Binder design against a CopG family transcriptional regulator

The target is a CopG family transcriptional regulator from Bacteroidota: MEKLRITGILIKDRIKEAGRTQKVLSEYGHIIRSRMGYHEVSEEICSRVGTIVLTLGGKIEEQDKMMQELQNIGGIEVKEMVFEL

The starting antibody Fv, with heavy chain (HC) and light chain (LC) each numbered sequentially, is: VH: QVQLVQSGAEVKKPGASVKVSCKASGYTFTEHKISWVRQAPGQGIEWMGWIFPKHDSTNYAQKVQGRVTMTTDRSTSTAYMDLRSLRSDDTAVYYCARLNTIGGDDSDEDLVKGVWGQGTTVTVSS VL: DVVMTQSPLSLPVTLGQPASISCRSSQSLLQIGFDIYLNWFQQRPGQSPRRLIYKVSNRVSGVPDRFSGSGSGTDFTLKISRVEAEDVGFYYCMQEDFVQMTFGGGTKVEIK

Structure prediction before any mutation:
């Protein structure tokens, strides 16, 4: 494994988009290597948004397909960090 | 009616393998994960892994990683769990079950309740 | 992986009295913006387990309203407001996430 892929997901409308997001994550659970939730102590910043951070594995084609399905969900933002190992 | 019907009891020696079947009916087989769990005599429930026929994908619990293989046959709507290199502490009742609720519809009573097979007793003894 | 720890392991109760079972996760299950998939199962003697509670506090259809769930983060509780004879058996918490499921060790409820 030559790269580390970390994916961040921000959900701006928690009620509707969380369900769609969780369905995609569940369907691709076999390529999710780790999951970290975000805890925010500031009442002002995160009362309405949802966040999750993932580390992905498995075939690159499946990772790309999962990312496409996430990006097709309106009302979320998906970002990734790629590190060389 | 959603049903999971498992194969019969097995008696095995240490070092052997066992393959348990789970025939599903009453729902679209490819749309739901099937989990395998086990319960040793007098002990709690241990999750072994799931298989998702839609993606032909699996995830196994760390304790059994490397010794378990889960497969399906879509033409018969049947899931299989193959556990190798059996040890005496693998003696348990093995269940297949539809347990996953994430992303599902809360109004689907079978999803929310969960669906369990009747269990398959596997005894590993010398 | 997430470890689920239940207490007590054995809970003798008097008929008609309340019972409370605790479940603690090794990692917070709280994700801002997402549901918490913490479940409670009941296993009566000689039977397969059945789900009582899903998403921390929602009763499955047909489960008596004397059962209630609560909690967040790492600490979760199942309460039975008035224990009845039919409530004898084992109770398990279970977390589900996108990757794996983890059951607690179980709590035996019995009438003293």
């Amino acid at each position: 494994m030559e790269k580390l892929r970390i994916t961040g997901i921000l959900i701006k409308d928690r009620i509707k988009e969380a369900g769609r997001t969780q369905k995609v994550l569940s369907e691709y659970g076999h390529i999710i290597r780790s999951r970290m939730g975000y805890h925010e102590v500031s009442e002002e910043i995160c009362s309405r948004v949802g966040t999750i951070v993932l580390t992905l594995g498995g075939k690159i084609e499946e990772q790309d397909k999962m990312m496409q399905e996430l990006q097709n969900i309106g009302g979320i933002e998906v970002k990734e960090m790629v590190f060389e190992l | 009616q959603v049903q999971l019907v498992q194969s019969g009891a097995e008696v095995k020696k240490p070092g052997a393998s066992v393959k348990v079947s789970c025939k599903a009916s009453g729902y679209t087989f490819t749309e739901h994960k099937i989990s395998w769990v086990r319960q040793a005599p007098g002990q709690g429930i241990e999750w072994m892994g799931w298989i998702f026929p839609k993606h032909d994908s699996t995830n196994y619990a760390q304790k059994v990683q490397g010794r378990v293989t889960m497969t399906t046959d879509r033409s018969t709507s049947t899931a299989y769990m193959d556990l190798r290199s059996l040890r005496s502490d693998d003696t348990a009742v093995y269940y297949c079950a539809r347990l996953n609720t994430i992303g599902g519809d809360d109004s689907d009573e079978d999803l929310v309740k969960g669906v369990w097979g009747q269990g398959t007793t596997v005894t590993v003894s010398s | 992986d997430v470890v689920m720890t239940q207490s007590p392991l054995s809970l003798p109760v008097t008929l008609g009295q309340p019972a409370s079972i605790s479940c603690r996760s090794s990692q917070s299950l709280l994700q801002i913006g997402f549901d918490i998939y913490l479940n409670w199962f009941q296993q009566r003697p000689g039977q397969s387990p059945r789900r009582l509670i899903y998403k921390v506090s929602n009763r499955v259809s047909g489960v008596p309203d004397r059962f209630s769930g609560s909690g967040s983060g790492t600490d979760f509780t199942l309460k039975i407001s008035r224990v009845e004879a039919e409530d004898v058996g084992f109770y398990y918490c279970m977390q589900e996430d996108f990757v794996q499921m983890t059951f607690g060790g179980g709590t035996k409820v019995e009438i003293k």

All structures and binding effects described here are computed predictions, not measurements.

The first mutant carries LC G33R, replacing a glycine that grazes target R14 and A18. This sequence is predicted to bind far more loosely than the starting design, which remains the current lead. No reliable binding position emerges; perhaps a positive charge is unwelcome so near target R14.

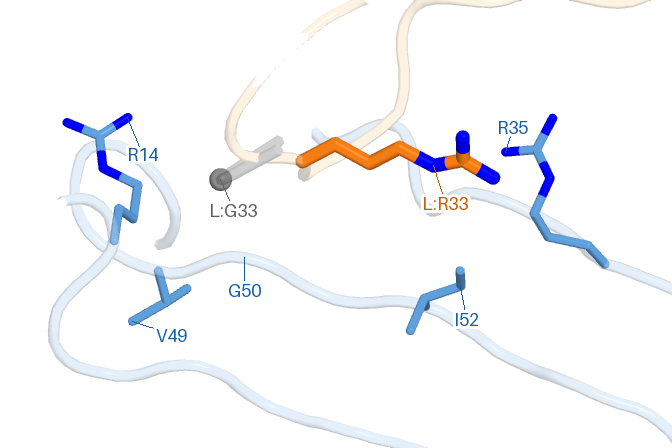
LC G33R is overlaid on the earlier pose near target R14, R35 and I52, with the old side chain gray, the new one orange and target residues blue. Here and below, any dashes link polar atoms that lie close in one sampled model; the text follows the consensus of the predictions, so the two can differ.

LC F98Y alters a ring lying against target Q22, L25, S26 and R35. The modelled complex is likely much looser than with the current lead, and the replacement is dropped. The binder cannot be placed with confidence, possibly because the added hydroxyl lacks room or a hydrogen-bond partner.

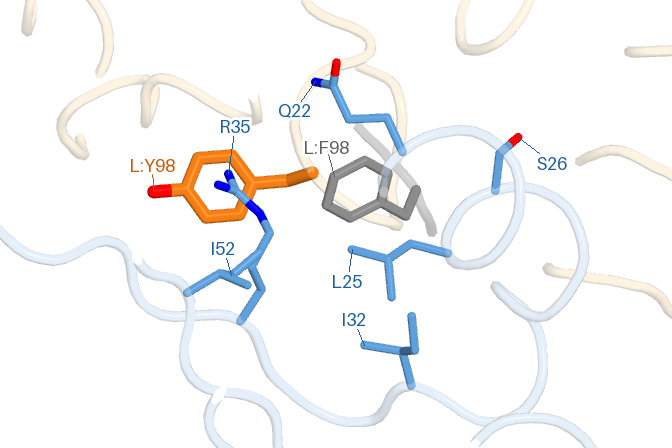
LC F98Y is overlaid on the earlier pose near target Q22, L25, S26 and R35.

HC T58Y enlarges a residue that just reaches target H30. Its predicted effect is to leave binding about as it is, so threonine stays. Tyrosine also only skims H30, although LC I32 gains contact with target H39. The position seems too peripheral for extra bulk to matter.

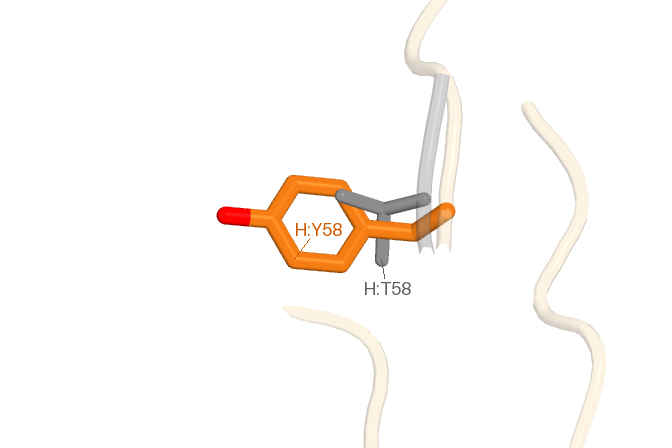
HC T58Y is shown with no target residue close enough to draw.

LC F34Y adds a hydroxyl to a ring resting on target A18. Per the model, it probably lowers affinity sharply, and it is discarded. There is no dependable complex to inspect, but burying a polar group against a nonpolar surface could be costly.

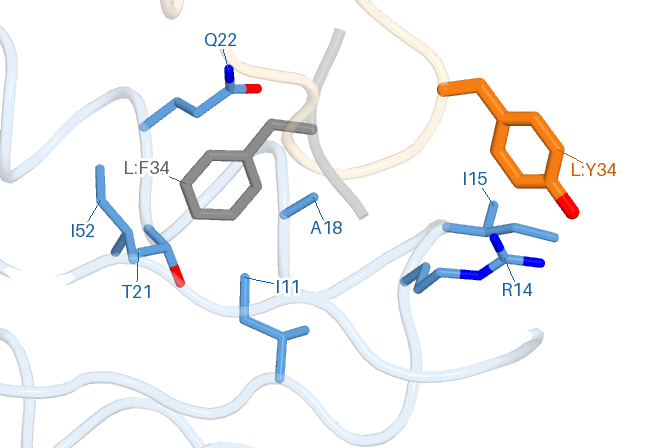
LC F34Y is overlaid on the earlier pose near target I11, A18, T21 and I52.

LC Q100M replaces a glutamine in the third LC binding loop that has no lasting target contact. The sequence containing it is predicted to bind more tightly and becomes the current lead. Methionine makes no consistent contact either, so the contacts do not explain the gain.

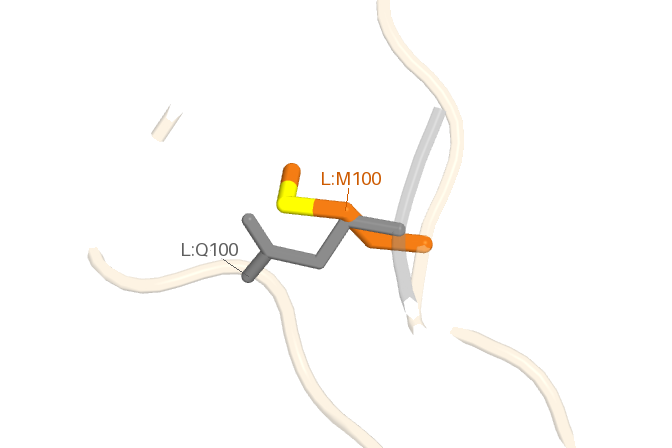
LC Q100M is shown with no target residue within drawing range.

HC S57T adds a methyl group to a serine lying against target H30. The predicted complex is about as tight as the current lead's, which is retained. Threonine keeps that contact and HC N59 also reaches H30, but LC D97 loses its salt bridge to target R35, and HC H55 its packing against target E27. These changes may roughly cancel.

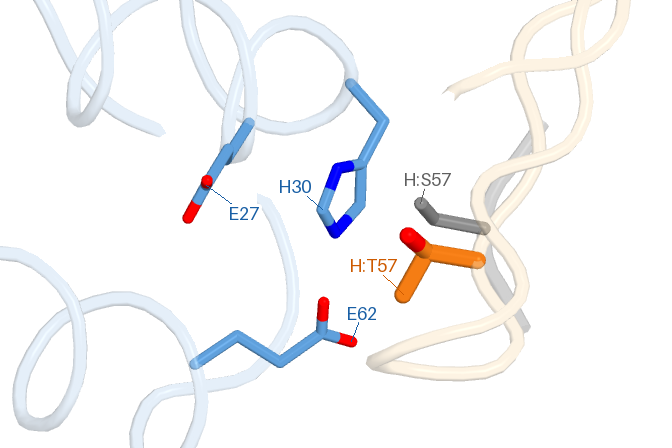
HC S57T appears with target E27, H30 and E62.

LC F34L removes a ring that, in the current lead, meets target I11, T21, Q22 and I52. Its computed effect on binding is negligible, and it is not adopted. Of those contacts, leucine keeps only I52. LC I32 gains a backbone hydrogen bond with target T51, while the LC D97 salt bridge is lost. Taken with the tyrosine result, this suggests that nonpolar character matters more here than aromaticity.

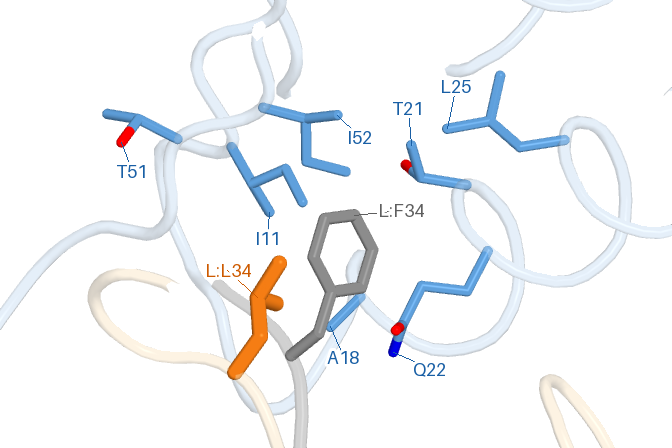
LC F34L appears with target I11, T21, Q22 and I52.

The next mutant pairs HC K33I with LC I32L. The lysine hydrogen-bonds to the backbone and side chain of target S26, and the LC isoleucine contacts target Y38, H39 and G50. Per the model, the pair probably lowers affinity, so neither is kept. HC I33 merely brushes S26, LC L32 brushes target R35, and HC W50 leaves target G29 and H30. Isoleucine's side chain cannot make lysine's hydrogen bonds, a plausible cause, though either replacement could be responsible.

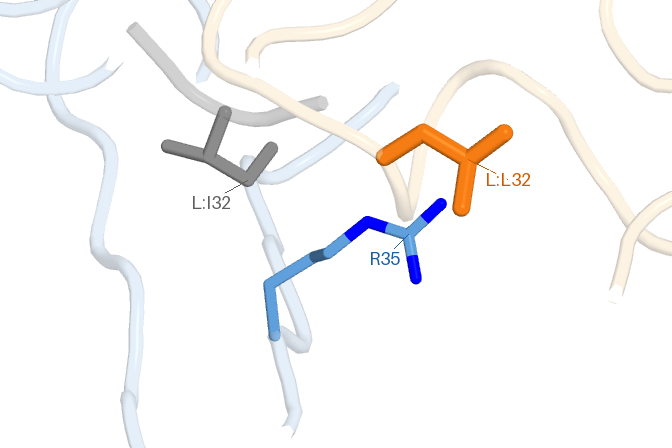
LC I32L appears near target R35, with the old binder overlaid on the new pose.

HC S57G deletes the serine side chain that meets target H30. This sequence is expected to bind more tightly and becomes the current lead, carrying LC Q100M along. Glycine hardly reaches H30, but HC H55 now lies against it and hydrogen-bonds to the target E27 backbone, while HC N59 bonds to the target G29 backbone. Glycine may give its neighbours room or flexibility that serine and threonine do not.

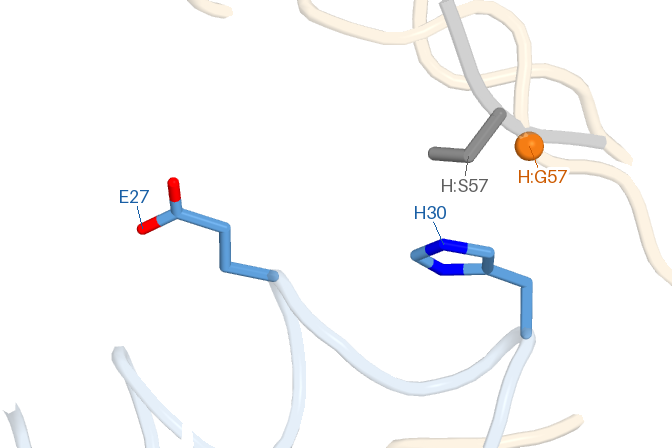
HC S57G appears with target E27 and H30.

LC D35P replaces an aspartate in glancing contact with target Q22. The modelled complex is likely looser than with the current lead, so aspartate stays. Proline touches Q22 just as lightly, but LC V99 loses target R35, and HC E31 approaches the like-charged target E27. Proline's constrained backbone may distort the loop.

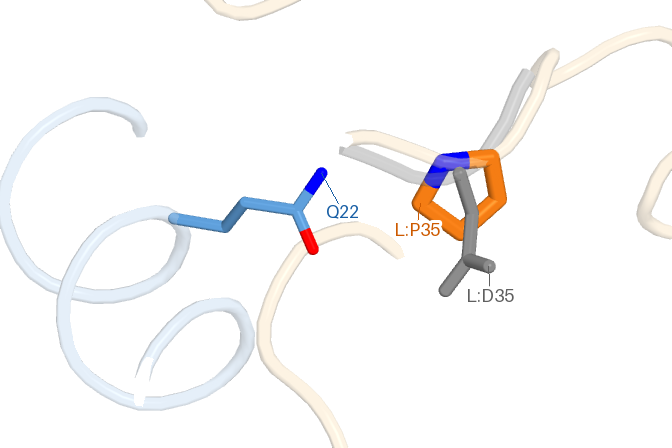
LC D35P appears with target Q22.

LC F98L and LC V99H come together. The phenylalanine contacts target L25, S26, I32, R35, I52 and L54, and the valine contacts target I32 and R35. What the pair does to predicted binding is weaken it, and both are dropped. The binder shifts: leucine retains only L25 and S26, while histidine meets target I32 and hydrogen-bonds to the target G29 backbone, a bond HC N59 loses. Reduced hydrophobic coverage may be the cost, but the two effects cannot be separated.

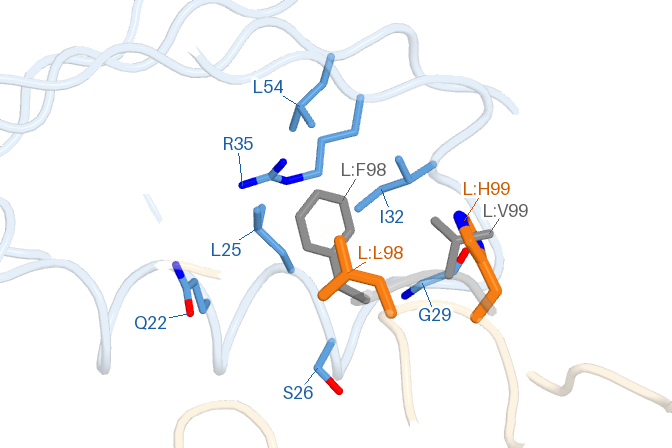
LC F98L and V99H appear with target L25, S26, G29, I32 and R35.

HC N59D changes the asparagine bonded to the target G29 backbone. The model suggests lower affinity, and the current lead stands. Aspartate sits against target H30 instead, and HC W50 loses both G29 and H30. A likely reason is that aspartate lacks the amide needed to donate a hydrogen bond to a backbone carbonyl.

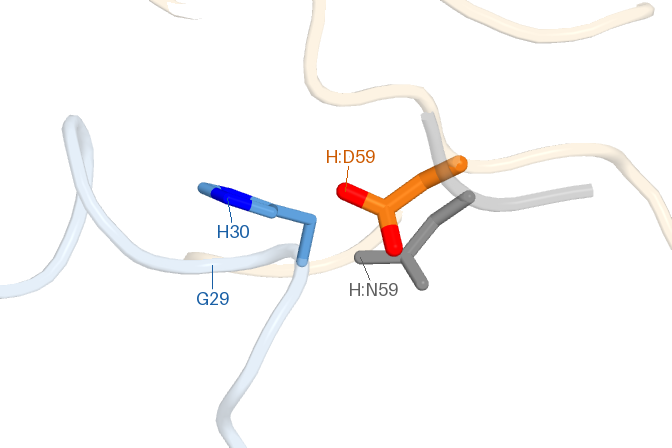
HC N59D appears with target G29 and H30.

Another mutant combines HC F52L, at a ring contacting target E27, with LC G33F, at a glycine skimming target I11, R14, A18 and G50. The sequence containing both is predicted to bind more tightly and becomes the current lead. Leucine keeps the E27 contact, while LC F33 nestles among target I9, I11, T21, Q22, L25, G50, T51 and I52. LC L30 also gains target R35 and M36. Filling this largely nonpolar groove between helix and strands, for which arginine is poorly suited, plausibly explains the gain, although neither replacement is tested alone.

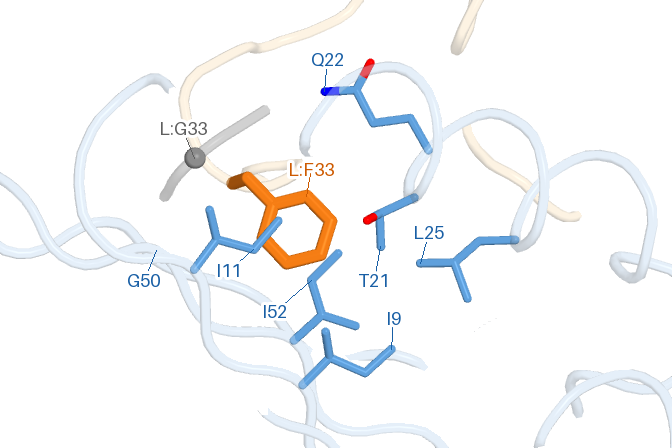
LC G33F appears with target I9, I11, T21, L25 and I52.

LC M100Y replaces a methionine that now grazes target R35. The computed complex is likely looser than with the current lead, so methionine remains. Tyrosine makes the same faint contact, leaving the loss unexplained.

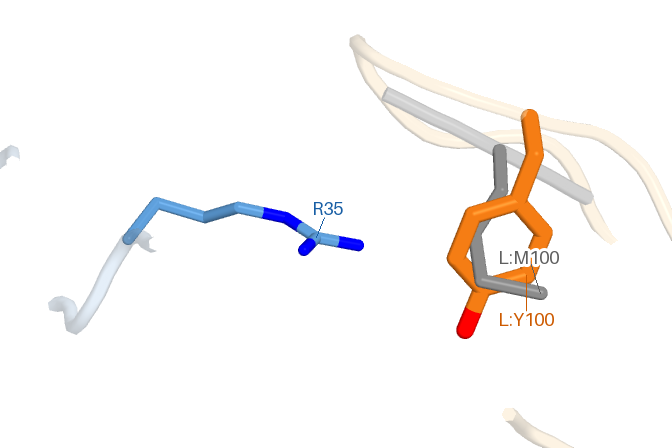
LC M100Y appears with target R35.

HC L52I and LC D97L change a leucine resting against target E27 and an aspartate salt-bridged to target R35. Their predicted effect is to weaken binding greatly, and neither is kept. Isoleucine still meets E27, but LC L97 only brushes target Q22. The binder shifts, with HC W50 leaving target G29 and H30 and HC K54 pairing with target E69. Removing the charge beside R35 may contribute, yet earlier mutants lose that bridge with little net effect, so isoleucine's different branching could matter too.

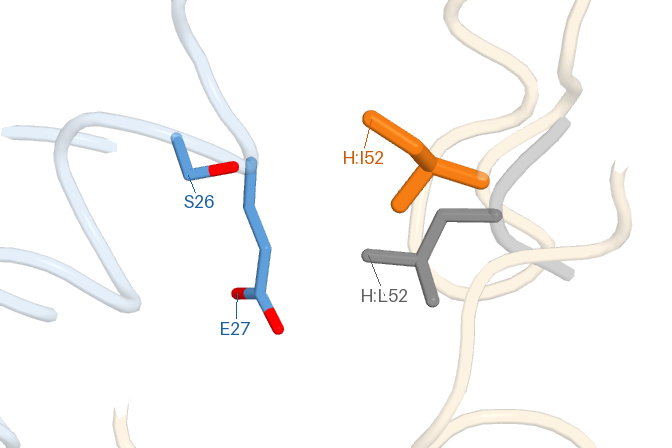
HC L52I appears near target S26 and E27, with the old binder overlaid on the new pose.

The best design overall carries HC F52L, HC S57G, LC G33F and LC Q100M. It has a confidently modelled interface and is predicted to bind far more tightly than the start: VH: QVQLVQSGAEVKKPGASVKVSCKASGYTFTEHKISWVRQAPGQGIEWMGWILPKHDGTNYAQKVQGRVTMTTDRSTSTAYMDLRSLRSDDTAVYYCARLNTIGGDDSDEDLVKGVWGQGTTVTVSS VL: DVVMTQSPLSLPVTLGQPASISCRSSQSLLQIFFDIYLNWFQQRPGQSPRRLIYKVSNRVSGVPDRFSGSGSGTDFTLKISRVEAEDVGFYYCMQEDFVMMTFGGGTKVEIK

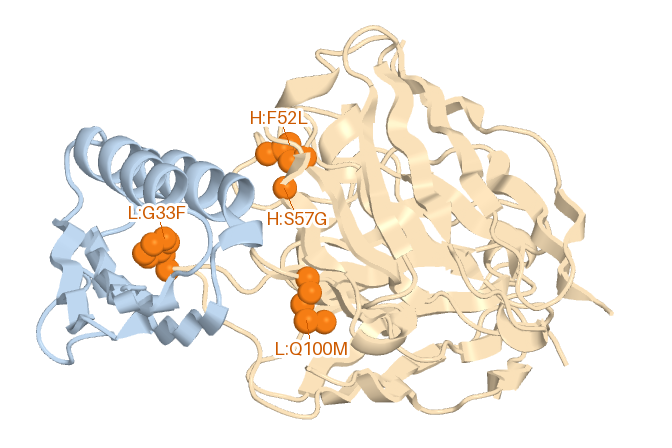
The final complex shows the target in pale blue, the binder in pale orange and the side chains that differ from the start as orange spheres.

For this target, the predictions favor a hydrophobic LC core. LC F33 fills the groove around target I9, I11, L25 and I52, while LC F98 covers target L25, I32 and I52. LC position 34 accepts phenylalanine or leucine, and LC position 100 does best with methionine despite little contact.

Around that core, they favor matched polar partners: HC K33 for target S26, HC H55 and N59 for the target backbone at E27 and G29, and probably LC D97 for target R35. Glycine at HC position 57 seems to help those backbone bonds form. The predictions argue against arginine at LC 33, tyrosine at LC 34, 98 or 100, proline at LC 35 and aspartate at HC 59, and against changes that pull HC W50 away from target G29 and H30.